# A nanobody against a bacterial acylphosphatase-like domain

The starting design is a 125-residue nanobody that lies along a strand of its target, a bacterial acylphosphatase-like domain-containing protein, and reaches over a neighbouring helix. All structures and binding effects described here are computed predictions rather than measurements.

Target sequence: MTKTKNRKLQMNILGKHEKIWTQLFLRTKINTFGLSLHGVEHYSSDHSELVVSGESRNLWKFIKSLKSPMFFVKLDKIVFTFLD

Starting nanobody: EVQLVESGGGVVQPGGSLRLSCAASGFSLSDYYMSWVRQAPGKGPEWVSSIDEDDFYLLYADSVKGRFTISRDNSKNTLYLQMNSLRPEDTALYYCARDKDRFFLDGDDYYFDHSSQGTLVTVSS

Predicted structure:
């Protein structure tokens, strides 16, 4: 039947979050979902950019998890572009 | 009855802009993921952009990023696609589509349960 694809995304995360959340918490979460992190930039307390890849279903689970309320973080939007 | 009615297509020169609208009836846009899809003459459908039910996730195809903006107005139950810096390769029939469960990202099992008929966008000199 249908198979999941490996995808690569550029993600722009907008909303209040600290650098340590971007540099530490997101890395751990990405690893937990079995994904690969290719780069991360923390531009400000309101904007980070990631490049992440992996199986499409696991990417989507990771992305959905970011919408849930999180301690010390108040995200507004996530803008994605597929690189592959 | 669920209906999606789009408008805003037309002929425009390269570098120009158009704003497409997709008015929904029979359901609330705030309950669904919505997408824009385009189909160039003689080609298959190409996903363009998607937005989730509360404007938290915004997705764009690489070919349109930085030029197109998806949005919606819940008070008018209308989805929009602002298209800037248009190129001849953007020439296509554009239609909006509704997806109940997830974005068109997964592709293989993915389908829209309702779509509009389409509005033609022609970009030429």
């Amino acid at each position: 039947m249908t198979k999941t694809k490996n995808r690569k995304l550029q993600m722009n995360i907008l909303g209040k979050h600290e650098k340590i959340w971007t540099q530490l918490f997101l890395r751990t979460k990405i690893n937990t979902f079995g994904l690969s992190l290719h780069g991360v930039e923390h531009y400000s307390s309101d904007h980070s950019e990631l490049v992440v890849s992996g199986e499409s279903r696991n990417l989507w689970k990771f992305i959905k998890s970011l919408k849930s309320p999180m301690f010390f973080v108040k995200l507004d939007k996530i803008v994605f572009t597929f690189l592959d | 009855e669920v209906q999606l009615v789009e408008s805003g297509g037309g002929v425009v020169q390269p570098g120009g802009s158009l704003r497409l609208s997709c008015a929904a009836s029979g359901f609330s846009l705030s309950d669904y993921y919505m997408s824009w899809v385009r189909q160039a003459p003689g080609k298959g459908p190409e996903w363009v952009s998607s937005i989730d039910e509360d404007d938290f996730y915004l997705l764009y195809a690489d070919s349109v990023k930085g030029r197109f903006t998806i949005s919606r107005d819940n008070s008018k139950n209308t989805l929009y696609l602002q298209m800037n810096s248009l190129r001849p390769e953007d020439t296509a029939l554009y239609y909006c589509a509704r997806d109940k469960d997830r974005f068109f990202l997964d592709g293989d099992d993915y389908y829209f349960d309702h779509s509009s008929q389409g509005t033609l966008v022609t970009v030429s000199s």

Numbering is sequential along each chain, not by an antibody scheme. The binder's Phe56, Leu58 and Tyr60 pair backbone to backbone with target Ile78 and Phe80. In its second binding loop, CDR2, Tyr57 lies between the target's strand and helix, while Asp52, Glu53 and Asp54 form salt bridges with target Lys67. CDR3 rests against target Trp60 and Phe82. Each variant is made from the reference, the best design so far, and compared with it.

Variant 1. Mutating tyrosine 57 to glutamate sends computed binding sharply down. The tyrosine lies against target Ile63, Lys67, Ile78 and Phe80 and hydrogen-bonds to the helix backbone, whereas the variant cannot be placed reliably. A charge is probably costly to bury in this largely nonpolar site.

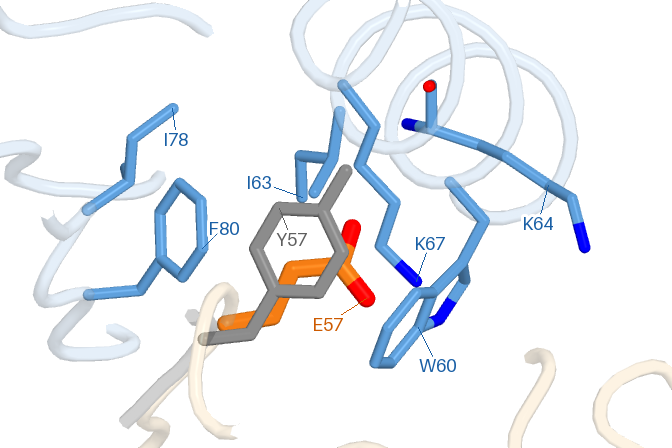
Tyrosine 57 to glutamate near target Ile63, Lys67, Ile78 and Phe80, with the old side chain gray, the new one orange and target residues blue. Only one of the repeated predictions is pictured each time, with dashes for its possible hydrogen bonds; the text follows the consensus of the predictions, so the two can differ.

Variant 2. Aspartate 109 to asparagine leaves predicted binding about the same. This CDR3 aspartate only grazes target Met1, and the neutral amide finds no lasting partner, so the charge seems dispensable.

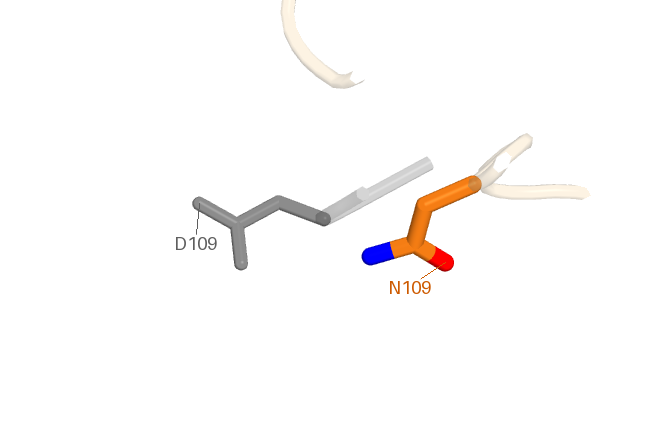
Aspartate 109 to asparagine, overlaid, with no target residue near enough to draw.

Variant 3. With aspartate 54 to proline and aspartate 109 to phenylalanine, predicted binding is greatly reduced, and no dependable complex emerges. Proline cannot keep the salt bridge to target Lys67 and may distort CDR2. Position 109 has little contact to lose, but harm from a bulky ring there cannot be excluded.

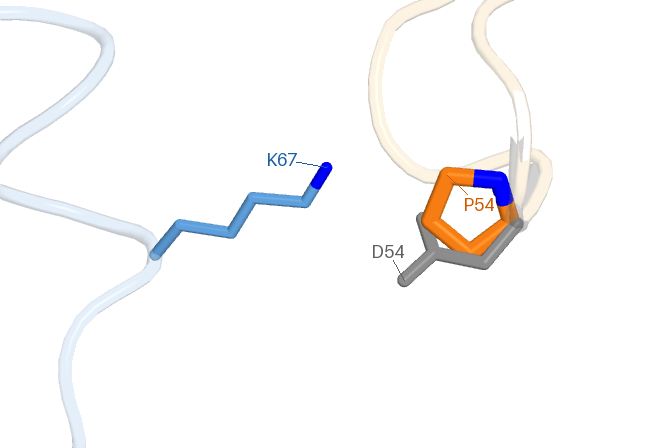
Aspartate 54 to proline beside target Lys67.

Variant 4. Tyrosine 33 to glutamine, paired with aspartate 101 to phenylalanine, lowers computed binding. Both original residues brush target Lys64, and Tyr33, in CDR1, also brushes Trp60; neither replacement holds a contact. Binder Tyr57 loses its packing with target Ile78, while binder Leu59 gains contact with Trp60. The cost may therefore be indirect, and either mutation could be responsible.

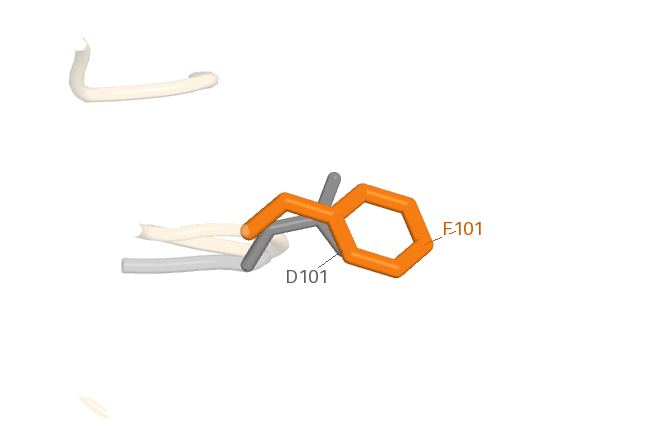
Aspartate 101 to phenylalanine, with no target residue within drawing range.

Variant 5. Changing leucine 105 to valine makes little difference to predicted binding. The leucine touches target Trp60 and Phe82 and makes a backbone hydrogen bond to Arg7. The shorter valine keeps none of these steadily, suggesting that they contribute little.

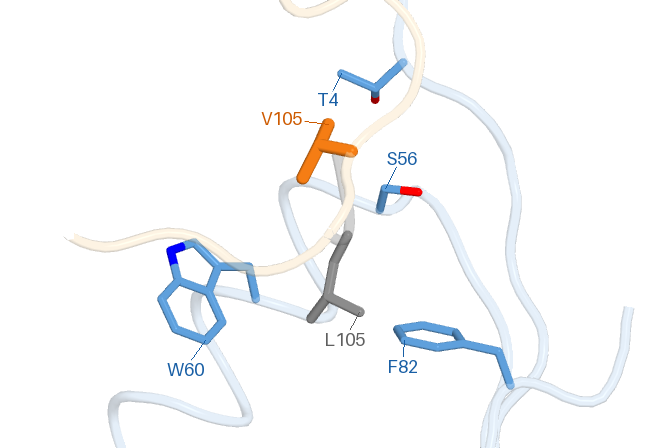
Leucine 105 to valine with target Ser56, Trp60 and Phe82.

Variant 6. When tyrosine 57 to aspartate joins leucine 59 to lysine, computed binding falls steeply. Charges replace side chains that both rest against target Phe80, and the binder's placement becomes uncertain. This fits the burial penalty inferred from variant 1, though the mutations are not separated.

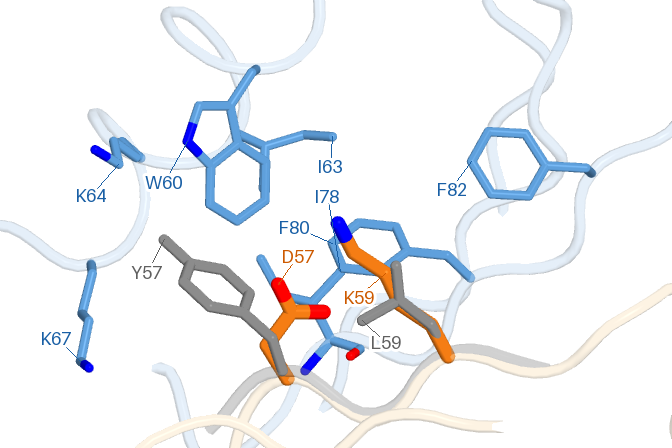
Tyrosine 57 to aspartate and leucine 59 to lysine, overlaid near target Trp60, Ile63 and Phe80.

Variant 7. Aspartate 108 to histidine has essentially no effect on predicted binding. The aspartate skims target Lys5 and the histidine has no persistent contact, as might be expected at the rim of an interface.

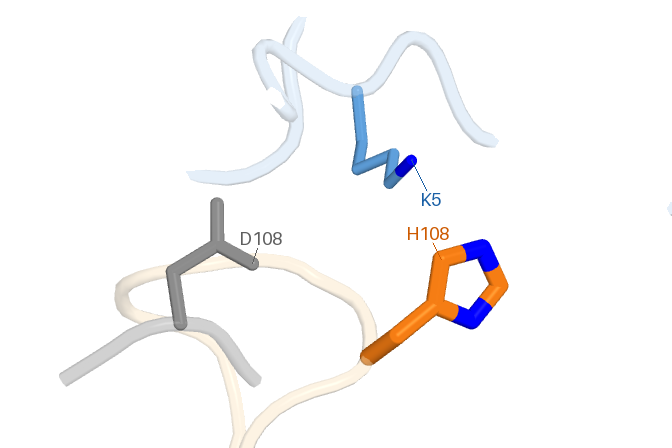
Aspartate 108 to histidine, overlaid beside target Lys5.

Variant 8. Aspartate 52 to isoleucine and tyrosine 57 to lysine together reduce predicted binding severely, leaving no trustworthy pose. Isoleucine removes an acidic partner of target Lys67, and lysine would put a like charge beside it. Every variant with a charge at 57, of either sign, has fared badly, although only glutamate is tested alone.

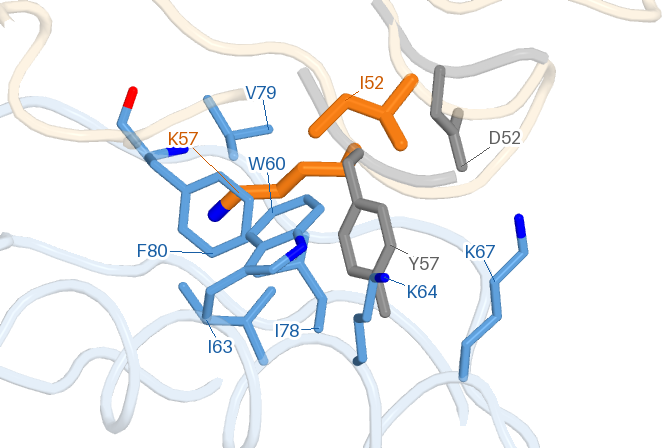
Aspartate 52 to isoleucine and tyrosine 57 to lysine, overlaid near target Ile63, Lys67 and Phe80.

Variant 9. With tyrosine 33 to tryptophan and phenylalanine 103 to glycine, computed binding goes up, and this variant replaces the starting design as the reference. Trp33 packs against target Trp60, which the tyrosine hardly reaches, while Gly103 gives up the phenylalanine's contact with that residue. The larger ring may cover Trp60 better, or glycine may let CDR3 settle more easily.

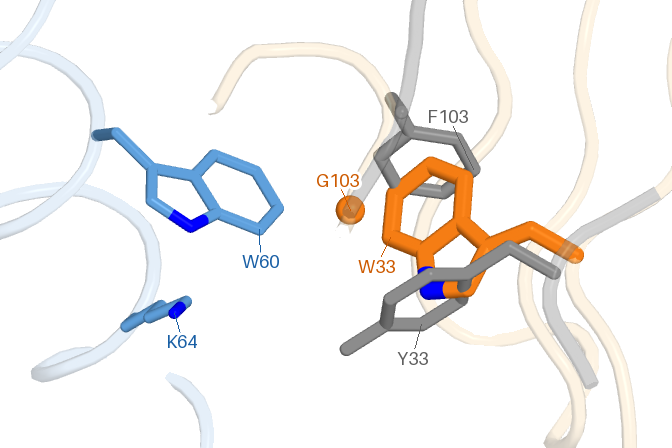
Tyrosine 33 to tryptophan and phenylalanine 103 to glycine with target Trp60 and Lys64.

Variant 10. Reverting tryptophan 33 to tyrosine while mutating phenylalanine 104 to tyrosine reduces predicted binding. Position 33 still meets target Trp60, but with a smaller ring, and position 104 trades packing against target Phe82 for a glancing contact with Trp60. Either change could explain the drop, and the reference keeps Trp33 and Phe104.

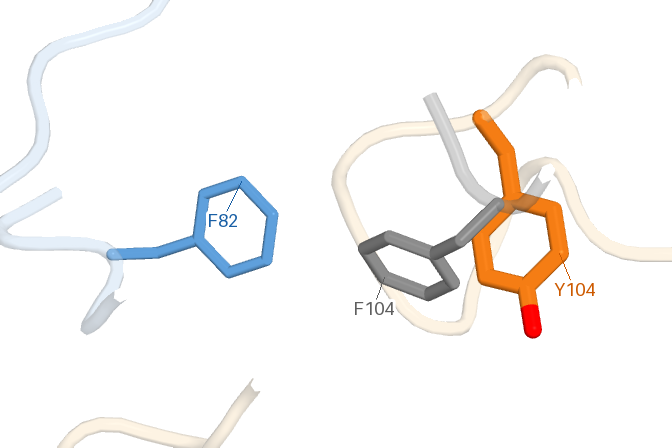
Phenylalanine 104 to tyrosine near target Phe82.

Variant 11. After aspartate 55 to lysine and leucine 105 to tryptophan, predicted binding is about unchanged. Position 55 loses a backbone hydrogen bond to target Lys77 and only brushes it and Asp76. The tryptophan does not keep the leucine's hold on target Trp60 and Phe82. Neither mutation is adopted here.

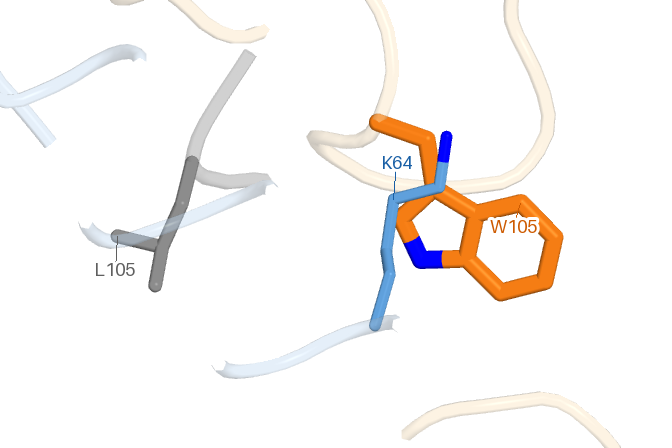
Leucine 105 to tryptophan, overlaid near target Lys64.

Variant 12. Leucine 105 to methionine keeps computed binding level. The flexible side chain stays against target Trp60 and exchanges Phe82 for Lys64, while binder Asp108 gains a hydrogen bond to target Ser56. Position 105 appears to accept nonpolar residues of quite different shapes.

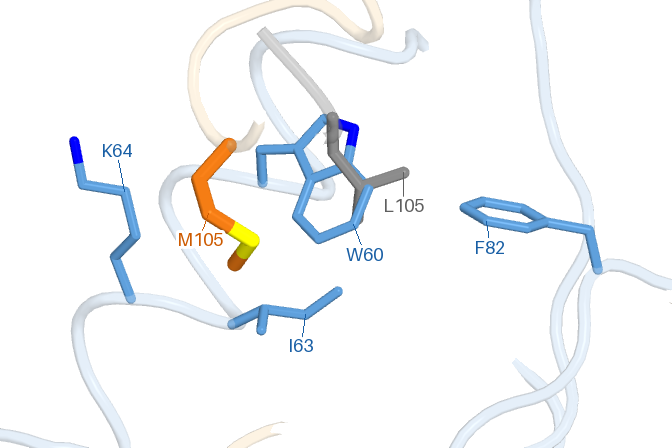
Leucine 105 to methionine with target Trp60, Lys64 and Phe82.

Variant 13. Mutating phenylalanine 104 to leucine scarcely moves predicted binding. The ring's contact with target Phe82 disappears and leucine forms no stable substitute. Losing that contact is therefore unlikely, by itself, to explain variant 10.

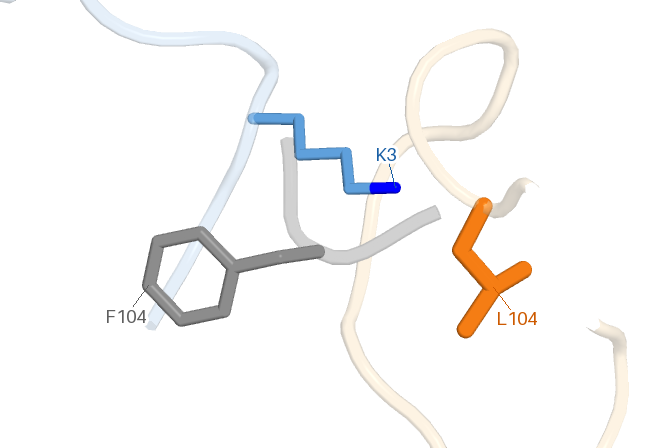
Phenylalanine 104 to leucine, overlaid near target Lys3.

Variant 14. Tyrosine 57 to phenylalanine improves predicted binding and is carried into the reference. Removing the hydroxyl sacrifices a hydrogen bond to the backbone of target Ile63, but the ring keeps Ile63, Lys67, Ile78 and Phe80 and adds Leu66. Burying the hydroxyl may cost more than its bond repays. Other contacts shift too: binder Leu59 reaches target Trp60 and binder Asp62 reaches Leu83 and Asp84, while some packing against target Lys67 and Phe82 is lost.

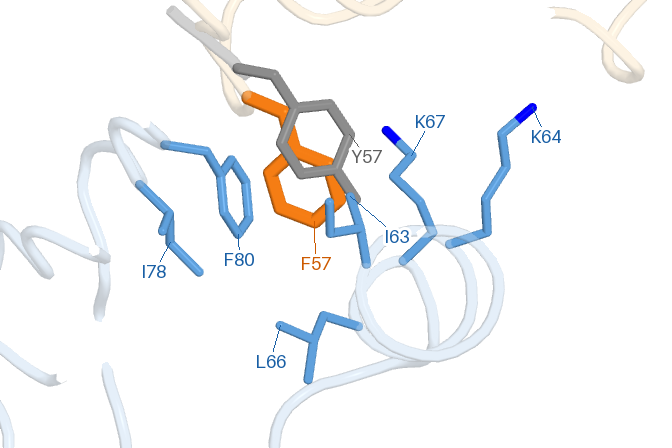
Tyrosine 57 to phenylalanine among target Ile63, Leu66, Lys67, Ile78 and Phe80.

Variant 15. Phenylalanine 57 to asparagine, with aspartate 108 to glutamate, leaves computed binding roughly where it is. Asn57 keeps contact with target Phe80 and hydrogen-bonds to the backbone of Leu66. Position 108 loses its salt bridge to target Arg7, and binder Asp52 and Asp54 lose theirs to Lys67. New packing against the helix by binder Trp33 and Phe56 may compensate. A neutral polar residue thus seems tolerable at 57, though the reference stays as it is.

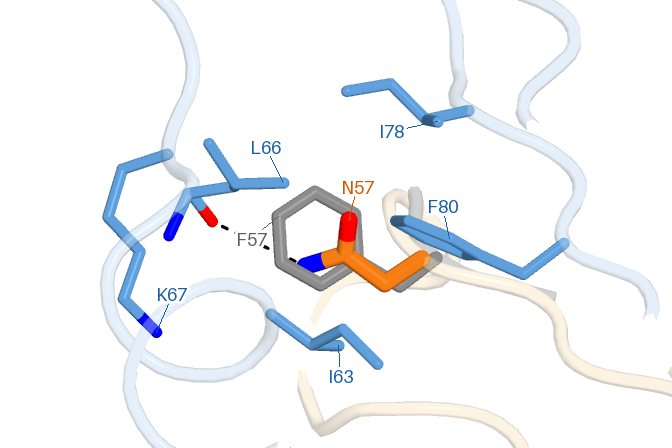
Phenylalanine 57 to asparagine with target Leu66, Lys67 and Phe80.

Variant 16. Combining glutamate 53 to aspartate with phenylalanine 104 to methionine gives much the same predicted binding. The shorter acid preserves the salt bridge to target Lys67. Phe104, which in this reference lies against target Trp60, gives way to a methionine without lasting contact, again suggesting that its ring is optional.

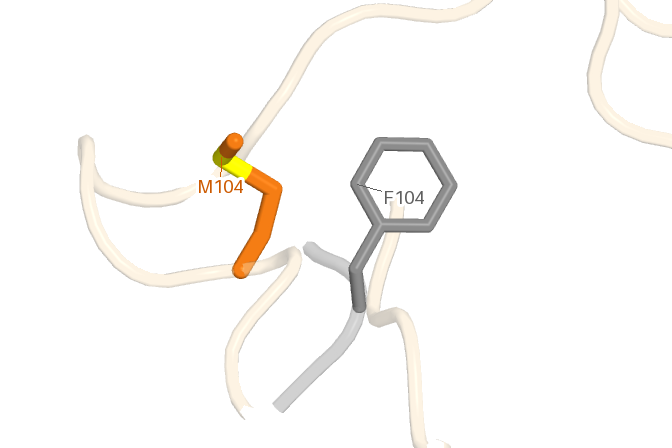
Phenylalanine 104 to methionine, overlaid, with no target residue close enough to show.

Variant 17. Aspartate 55 to lysine and phenylalanine 57 to isoleucine raise computed binding, and both enter the reference. Ile57 retains target Lys67, Ile78 and Phe80 but gives up Ile63 and Leu66. Lys55, like the aspartate, only skims the target strand. Binder Leu58 also loses contact with target Val79, and binder Asp62 with Phe82 and Leu83. These contacts do not explain the gain, and neither mutation is tested alone.

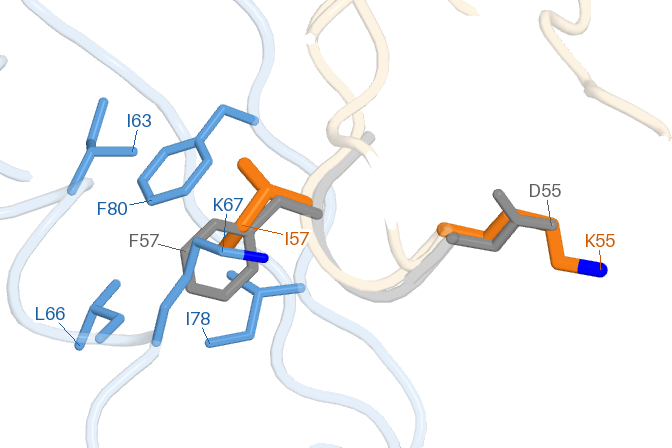
Aspartate 55 to lysine and phenylalanine 57 to isoleucine with target Lys67, Ile78 and Phe80.

Variant 18. With lysine 55 to arginine and phenylalanine 104 to methionine, predicted binding holds about steady, and neither mutation is kept. Arginine merely grazes target Lys77. Binder positions 104 and 33 both lose their packing against target Trp60, perhaps offset by a backbone hydrogen bond regained between binder Asp62 and target Phe82.

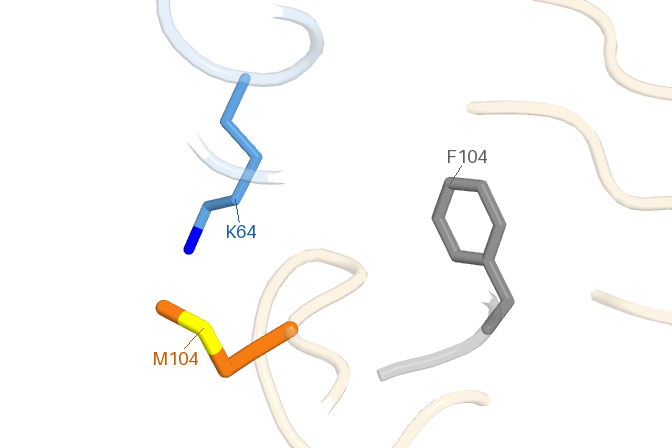
Phenylalanine 104 to methionine, overlaid near target Lys64.

The best design overall is variant 17, which carries tyrosine 33 to tryptophan, aspartate 55 to lysine, tyrosine 57 to isoleucine and phenylalanine 103 to glycine. Its predicted binding is greatly improved over the start, and its interface is modelled with confidence.

Final nanobody: EVQLVESGGGVVQPGGSLRLSCAASGFSLSDYWMSWVRQAPGKGPEWVSSIDEDKFILLYADSVKGRFTISRDNSKNTLYLQMNSLRPEDTALYYCARDKDRGFLDGDDYYFDHSSQGTLVTVSS

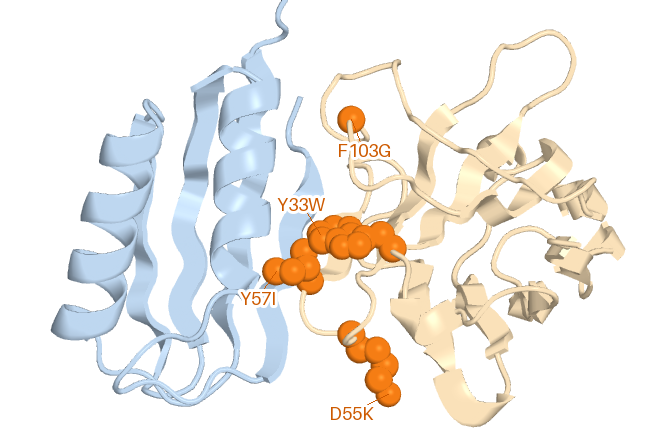
The final complex, with the target pale blue, the binder pale orange and side chains that differ from the start as orange spheres.

The predictions favor a binder that pairs its backbone with the target strand from Ile78 to Phe82, here through Phe56, Leu58 and Tyr60, with nonpolar Leu59 and Trp47 covering target Phe80 and Phe82. The clearest preference is for an uncharged side chain at binder position 57. Phenylalanine outperforms tyrosine, isoleucine does best in the company of Lys55, and asparagine is tolerated in the pairing tried.

Along the helix, the favored design keeps acids at binder positions 52 to 54 around target Lys67, although not every salt bridge appears necessary. It also sets Trp33 against target Trp60, a choice supported together with Gly103. Binder positions 104, 105, 108 and 109 accept several substitutions with no predicted gain. Above all, the predictions argue against a charge at 57, and on the weaker evidence of paired mutations, against isoleucine at 52, proline at 54, lysine at 59 and a smaller residue at 33.